The target is a glycohydrolase toxin TNT-related protein from Actinomycetes, and the sequence used here may represent a single domain of it. The site is a patchwork of strands, loops and helical segments, with both charged and nonpolar side chains. The binder is an antibody Fv.

Target sequence: DASAWLQKLGVPREYRKEALQSFQPGTVSLEVAGSAQYGLRFFGGGSEALGRYITPNLPATRSDLALPSVNTMERLAQFRITEGSEYISGRVGPNFGYPGGGIQYYVPDPNVLVRVE

Starting design: VH: QVQLVQSGAEVAKPGTSVKLSCKASGYNFTNYNMQWVKQRPGQGLEWIGTIDPYDGRTGYAQKFQGKATLTADKSSKTVYMHLSSLASEDSAVYYCARRIDDEYGYPDYWGQGTSVTVSS VL: DIVMTQSHLSMSTSLGDPVSITCKASQDIYKYLAWYQQKPGQSPRRLIYSASYRDIGVPDRFTGSGAGTDFTFTISSVQAEDLAVYYCQQNYDESSTFGGGTKLEIK

Predicted complex (target, then binder):
Amino acid sequence: DASAWLQKLGVPREYRKEALQSFQPGTVSLEVAGSAQYGLRFFGGGSEALGRYITPNLPATRSDLALPSVNTMERLAQFRITEGSEYISGRVGPNFGYPGGGIQYYVPDPNVLVRVE
Amino acid sequence: QVQLVQSGAEVAKPGTSVKLSCKASGYNFTNYNMQWVKQRPGQGLEWIGTIDPYDGRTGYAQKFQGKATLTADKSSKTVYMHLSSLASEDSAVYYCARRIDDEYGYPDYWGQGTSVTVSS
Amino acid sequence: DIVMTQSHLSMSTSLGDPVSITCKASQDIYKYLAWYQQKPGQSPRRLIYSASYRDIGVPDRFTGSGAGTDFTFTISSVQAEDLAVYYCQQNYDESSTFGGGTKLEIK
């Protein structure tokens, strides 16, 4: 139950609907970060490097990640998820006129992300 | 437990410069941009600029290009703002603030503000 | 830089009444707008992000609405602790400009 996982991960009740809607139904799983768990984030414009959503693999397009125009995607950051941290993995749902379908990790506690080269 | 502690009040003569500091604690310093905001007495908030402490990249409002310079020191977890060529309109309270991406609904954090007085 | 305009410098209201504060952007900023509260002698505090979403811990009497260029911030039932200056800020581009502020006063 993805909603129960969000509660366990400390996501406030007010925001759980938005988080669930960011994924295609039936594609989500609760994961535990290993010693080498990484994700990438496109950013730029009004979007900053740190965010709750990161993607494990390239290539990835605006369409795959369903990213809004505020994010110019001109820069790329890499984050390591602190070993032992729980996160949600799944397929990006439709948003902002894009179909999604890429893989994303949802990491609700920004304190478990460490920006790396 | 997140804290932004700003340096003390400054009194300066016109044409000189000052360097203000904002020391961060309680969070991963290089993950978050630090913003600076100016507020003249009885006036509104003006955005000055931002710095990414990870790589030192900055962005400034057009009005503050050449007036303000932001730097960061990872080892001390401190952001600095240098204000050059001080004039009476630079007399204000200056805030640092840690902004989180709009994708989160976490509270923002602000320093207590530093008063700068440029006396003629 | 994107100019943010709050047309009213101040507004008066009575305790318990609703109040709405407006903000206009010089260009389409979609939903990328925040609302801040600053009480006398204090640092600002963000209440609303993405035009309509409340930050954690913000009472539900505070709401935001709008998109594009026209935005509204509403307090459904004004309380004494709501006396403050309210600012909008665009977050569409890196420059993050503020509106001029609207002071809320009690009659």

Heavy- and light-chain residues carry the prefixes H: and L:, while target residues have none. Numbering runs sequentially along each chain and follows no antibody convention. All structures and binding outcomes are computed, and none has been tested by experiment.

Initially, CDR-H1 and CDR-H2 face L50, R75 and the terminal stretch from L113 to E117. CDR-H3 reaches R41, E48, R52 and P110, and the light chain meets Y15, G46 and V70. Each variant is built on the running best, which begins as this design.

## Variant 1: H:D52->Q

The prediction for H:D52->Q is strongly affinity-reducing. The CDR-H2 aspartate forms salt bridges with R75 and R115, whereas the variant cannot be placed on the target with confidence. Its contacts are therefore unknown, but a longer, neutral side chain is plausibly a poor partner for these arginines. The aspartate stays.

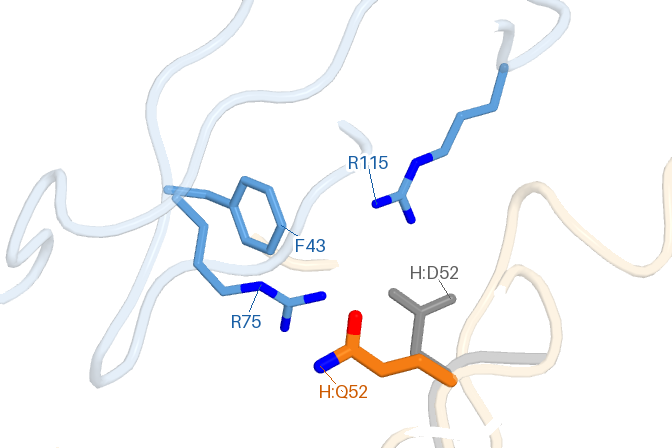
H:D52->Q near F43, R75 and R115, with the variant laid onto the earlier pose, the old side chain gray, the new one orange and target residues blue. The close-ups each come from a single predicted structure, whose polar contacts are dashed; the description keeps to bonds found in a majority of the models.

## Variant 2: H:Y32->W

Relative to the running best, H:Y32->W is predicted to bind worse. The CDR-H1 tyrosine rests against L50, and tryptophan keeps that contact while also reaching P110. The contacts alone do not explain the decline, although the larger ring may fit less comfortably. Tyrosine is retained.

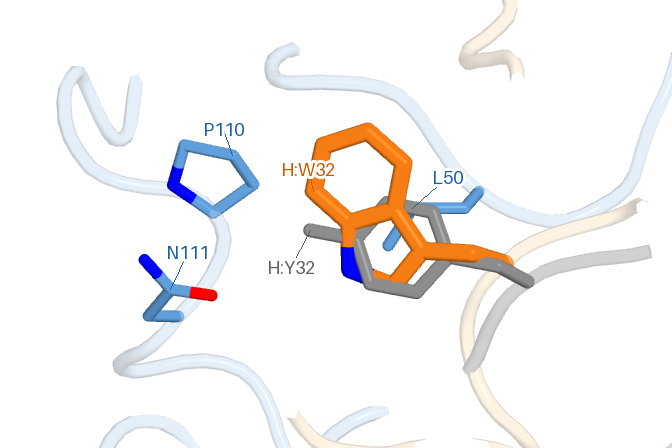
H:Y32->W beside L50, P110 and N111.

## Variant 3: H:R99->H + H:Y104->F

The H:R99->H + H:Y104->F variant shows greatly reduced predicted binding. In CDR-H3, the salt bridge from H:R99 to E48 gives way to a hydrogen bond and packing from histidine. H:Y104 lies against G51 and R52 and hydrogen-bonds to the R52 backbone, while phenylalanine loses that bond and lies against L50, R52 and P110. The backbone hydrogen bond between L:Y92 and G46 also disappears. Loss of the charge pair is a plausible cause, but the substitutions are not separated, and neither is kept.

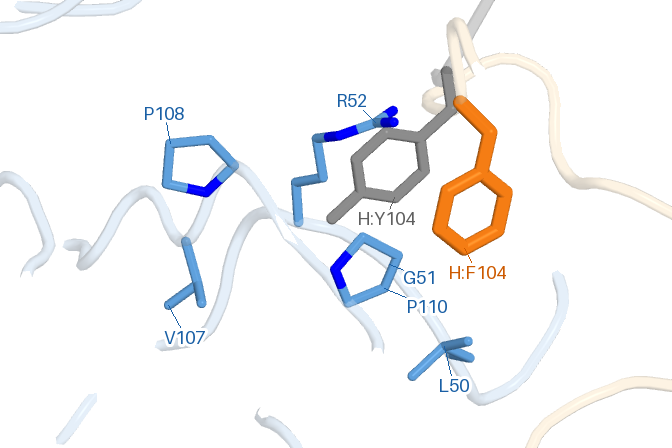
H:Y104->F among L50, G51, R52, P108 and P110.

## Variant 4: H:N33->P + L:Y49->F

H:N33->P + L:Y49->F is expected to lower affinity sharply. Proline in CDR-H1 still contacts E48, as asparagine does. At framework position L:49, tyrosine packs against Y15, but phenylalanine only grazes it. Proline may distort its loop, or the loosened contact with Y15 may be responsible. Both substitutions are discarded.

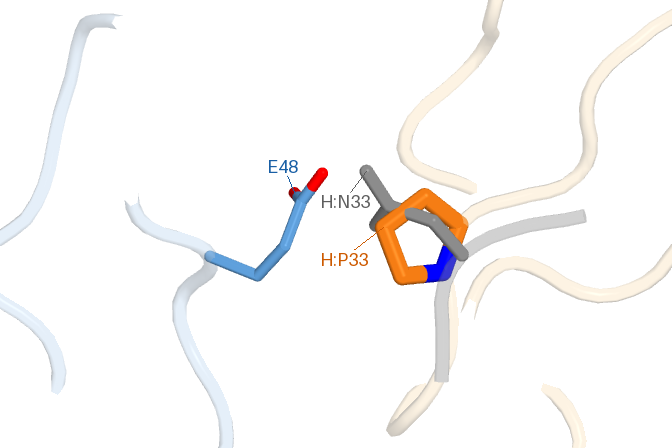
H:N33->P next to E48.

## Variant 5: L:Y92->E

With L:Y92->E, the binder is predicted to bind about as strongly as the running best. Glutamate preserves this CDR-L3 position's contact with V70 but loses the backbone hydrogen bond to G46. Elsewhere, H:E103 gains a salt bridge with R52, and the H:Y104 backbone gains a hydrogen bond to the same arginine. These changes may offset one another, and the running best is unchanged.

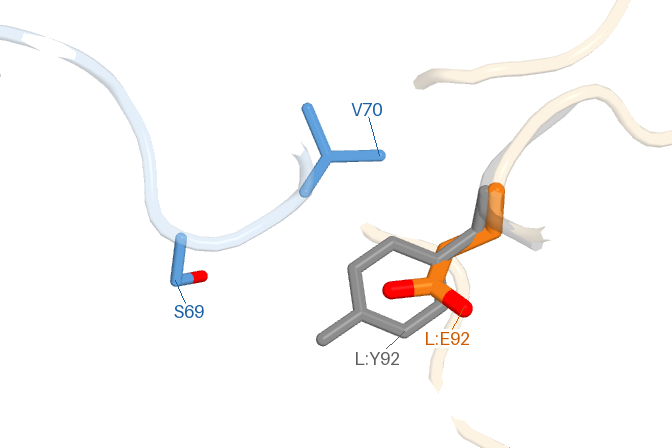
L:Y92->E beside S69 and V70.

## Variant 6: H:N28->Y

Consider H:N28->Y, for which predicted affinity is raised. The CDR-H1 asparagine scarcely reaches L113 and V114, whereas tyrosine packs against V114. A ring is well suited to covering this nonpolar strand residue. H:E103 and H:Y104 also gain the bonds to R52 seen in variant 5. Since those brought no net benefit there, the new packing is the likelier explanation. This design becomes the running best.

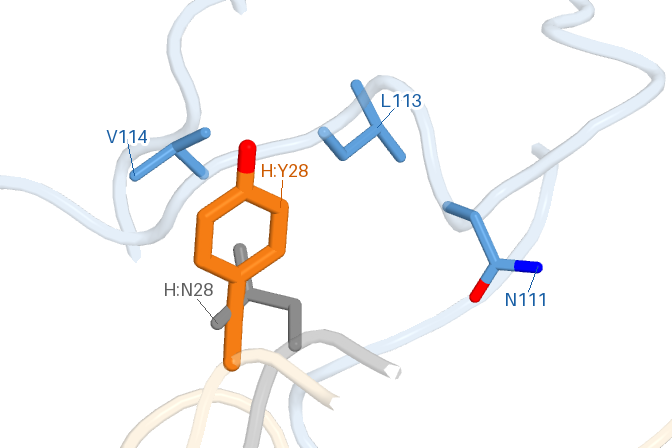
H:N28->Y near N111, L113 and V114.

## Variant 7: H:N31->S

H:N31->S is predicted to be strongly affinity-reducing. This CDR-H1 asparagine packs against L50 and hydrogen-bonds to the backbone of L113 and R115. Serine keeps only the bond to R115, and H:Y54 loses its bond to the V116 backbone. An amide can both donate and accept hydrogen bonds along an exposed strand, and serine appears too short to span the same partners. Asparagine remains.

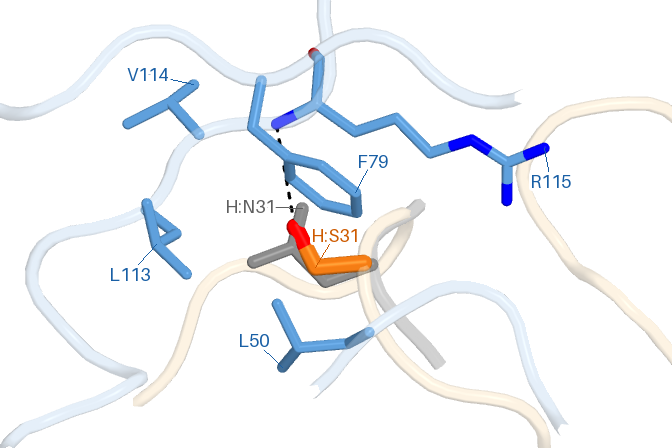
H:N31->S with L50, F79, L113, V114 and R115.

## Variant 8: H:Y54->D

Against the running best, H:Y54->D is expected to bind worse. The CDR-H2 tyrosine lies across R115, V116 and E117 and hydrogen-bonds to the backbone of the latter two. Aspartate contacts only R115, with which it forms a salt bridge, and a hydrogen bond from L:Y92 to S69 is also lost. The new charge pair seems not to repay the lost coverage, perhaps partly because the acidic E117 is nearby. The substitution is dropped.

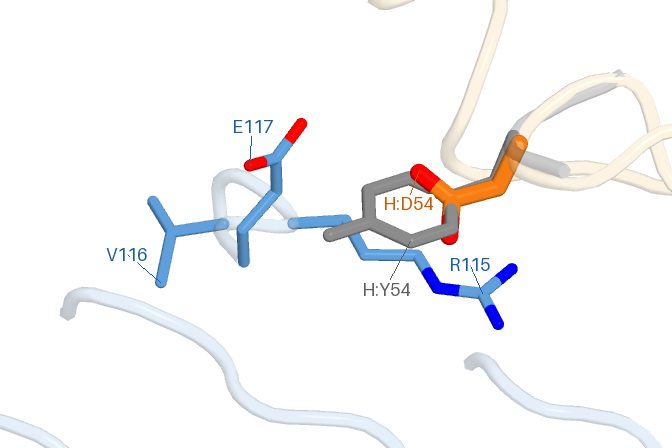
H:Y54->D against R115, V116 and E117.

## Variant 9: H:R57->Y + L:D93->E

The H:R57->Y + L:D93->E variant shows improved binding in the model. In CDR-H2, H:R57 forms a salt bridge with E74 but also holds its positive charge close to R75. Tyrosine gives up the bridge and packs on R75 without that repulsion. At L:93, either acid only brushes G45 and G46, although L:Y92 gains packing on S69 and L:E94 on G45. Relief of repulsion and a closer CDR-L3 fit could each contribute, so the credit cannot be divided. Both substitutions are carried forward.

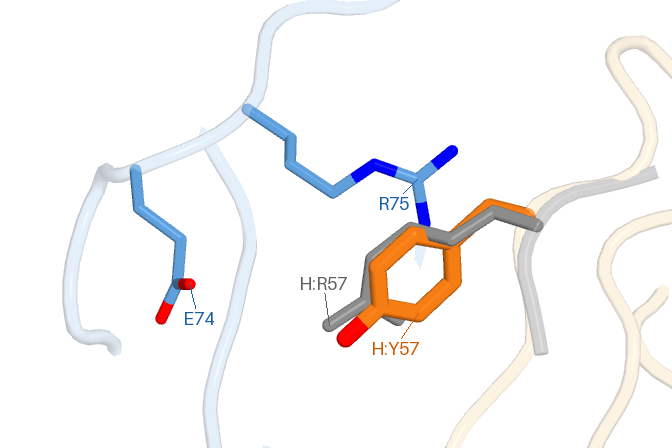
H:R57->Y beside E74 and R75.

## Variant 10: L:Y92->S

L:Y92->S is expected to leave affinity essentially intact. Tyrosine now packs on S69 and V70 and hydrogen-bonds to S69 and the G46 backbone, while serine only skims G46 and V70. Elsewhere, L:Y30 gains contact with F96, and a hydrogen bond to Y15 passes from L:Y49 to the L:R54 backbone. H:Y54 loses its packing on E117. Together with variant 5, this suggests that the interface can adjust to losing the L:92 ring. With no gain, tyrosine stays.

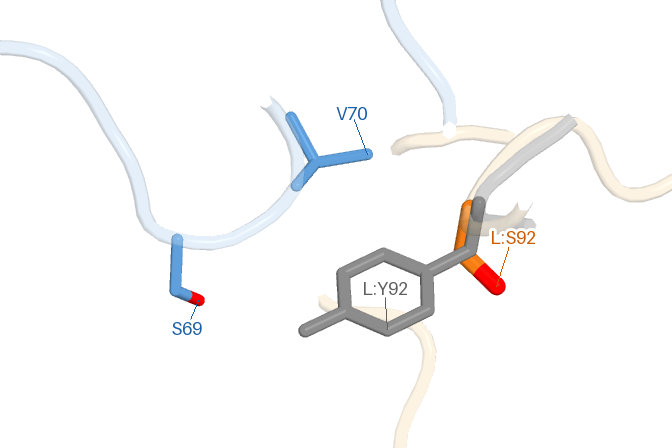
L:Y92->S near S69 and V70.

## Variant 11: H:Y54->F

With H:Y54->F, the binder is predicted to bind more strongly than the running best. Phenylalanine preserves the packing across R115, V116 and E117 but makes none of tyrosine's hydrogen bonds. Read alongside variant 8, this suggests that the ring is the useful feature. The hydroxyl may cost more to strip of water than its bonds return, though the contacts do not establish this. The variant becomes the running best.

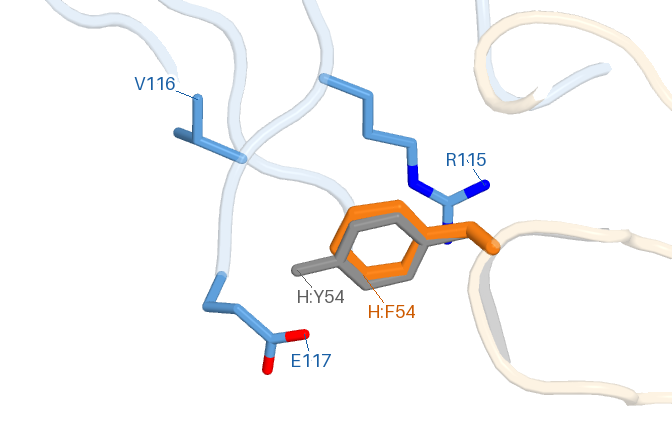
H:Y54->F against R115, V116 and E117.

## Variant 12: H:Y104->W

For H:Y104->W, predicted affinity is neither appreciably raised nor lowered. In the running best, this tyrosine packs on V11, P12, Y15 and R52, and its backbone hydrogen-bonds to R52. Tryptophan keeps these contacts but loses a hydrogen bond to the target's Y106. Meanwhile, H:Y106 gains a bond to N111, and H:D101 comes close to the like-charged E48. The larger ring seems to be accommodated without benefit and is not adopted.

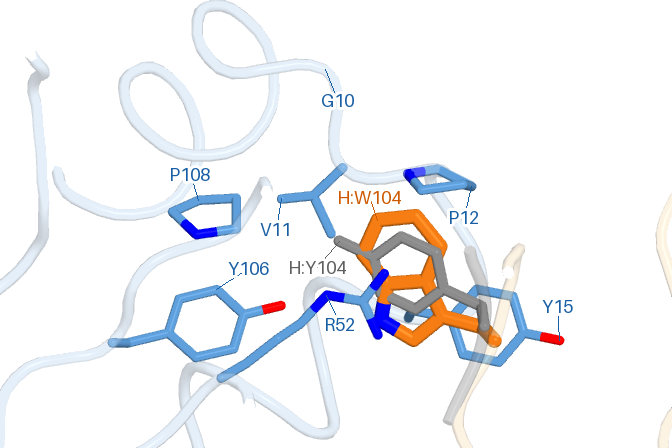
H:Y104->W among V11, P12, Y15, R52 and the target's Y106.

## Variant 13: H:D55->Q

The prediction for H:D55->Q is affinity-reducing. The CDR-H2 salt bridge with R75 becomes a hydrogen bond from a neutral amide. New contacts from H:E103 to Y53 and from H:Y104 to the P108 backbone apparently fail to compensate. As in variant 1, negative charge seems to suit the surroundings of R75, and aspartate is kept.

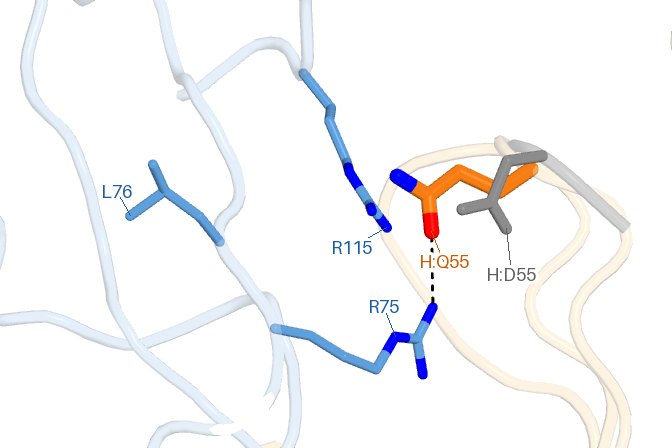
H:D55->Q near R75, L76 and R115.

## Variant 14: L:Y32->L + L:Y92->L

Relative to the running best, L:Y32->L + L:Y92->L is predicted to bind far worse. Both leucines still touch V70, as the CDR-L1 and CDR-L3 tyrosines do, and L:Y30 joins them. L:L92 keeps the backbone bond to G46 but loses contact with S69, and L:E94 no longer packs on G45. Because L:92 tolerates glutamate and serine, suspicion falls on L:32 or on removing both rings together, though no variant changes L:32 alone. Neither substitution is kept.

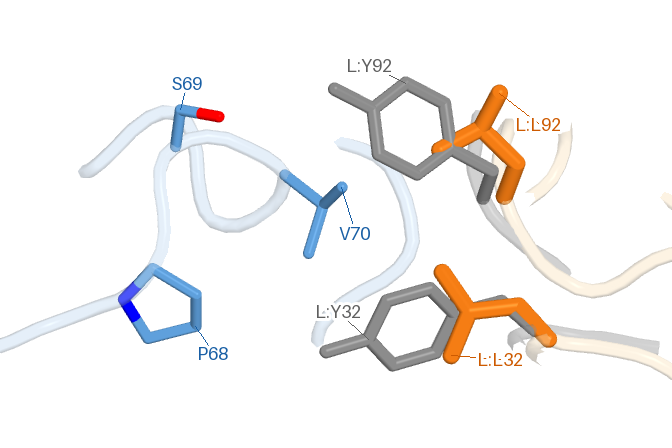
L:Y32->L + L:Y92->L around P68, S69 and V70.

## Variant 15: H:Y104->E

The H:Y104->E variant shows roughly unchanged predicted binding. Glutamate gives up the contacts with V11, P12, Y15 and the target's Y106. It instead packs on G51 and R52, adding a salt bridge to R52 and a hydrogen bond to its backbone, while H:D101 gains contact with S47. Charge pairing appears to replace aromatic packing at little net cost. This tolerance points toward H:R99->H as the liability in variant 3, without proving it. The running best stands.

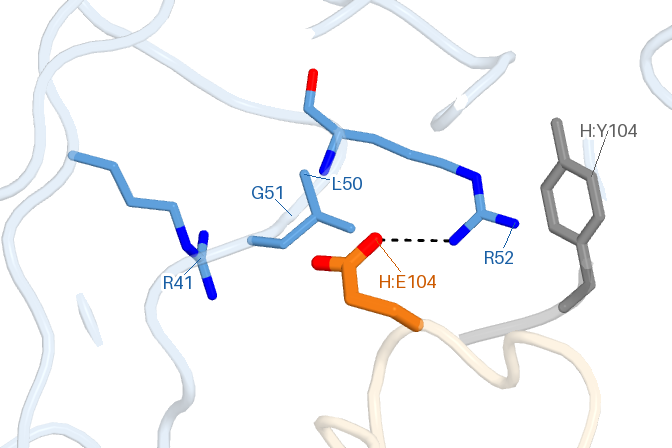
H:Y104->E near R41, L50, G51 and R52, with the old binder laid onto the new pose.

## The final design and the target's preferences

The overall best is variant 11, which carries H:N28->Y + H:Y54->F + H:R57->Y + L:D93->E. It is predicted to bind far better than the starting design, and its interface is modelled with confidence.

Final design: VH: QVQLVQSGAEVAKPGTSVKLSCKASGYYFTNYNMQWVKQRPGQGLEWIGTIDPFDGYTGYAQKFQGKATLTADKSSKTVYMHLSSLASEDSAVYYCARRIDDEYGYPDYWGQGTSVTVSS VL: DIVMTQSHLSMSTSLGDPVSITCKASQDIYKYLAWYQQKPGQSPRRLIYSASYRDIGVPDRFTGSGAGTDFTFTISSVQAEDLAVYYCQQNYEESSTFGGGTKLEIK

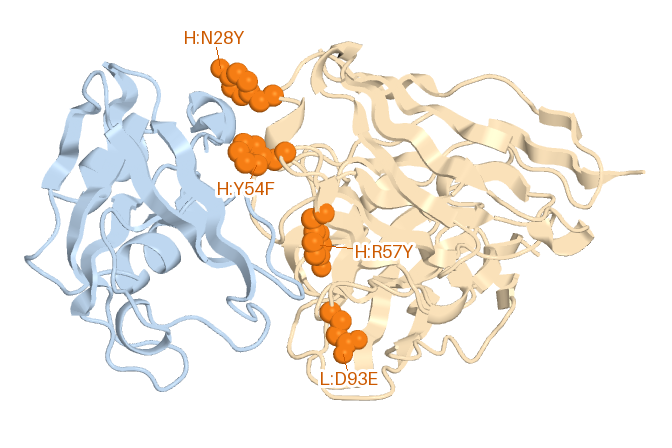
The whole final complex, with the target pale blue, the binder pale orange and side chains that differ from the start as orange spheres.

The predictions favor aspartates at H:52 and H:55, facing the basic patch of R75 and R115. Along the terminal stretch, they favor asparagine at H:31 to bond with the backbone, tyrosine at H:28 to cover V114, and phenylalanine at H:54 to lie across R115 to E117. Tyrosine is preferred to tryptophan at H:32, against L50.

Evidence from paired substitutions is less direct, but it supports a neutral ring at H:57 beside R75, together with L:E93. It also supports retaining H:R99 and H:N33 at E48, L:Y49 at Y15 and L:Y32 at V70. The salt bridges from H:D101 to R41 and from H:E103 to R52 are present in the final model but untested by substitution. H:104 and L:92 accept varied side chains when changed singly.

The predictions argue against neutralizing the CDR-H2 acids, shortening H:31, trading the H:54 ring for an acid, or replacing both tyrosines at V70 with leucine.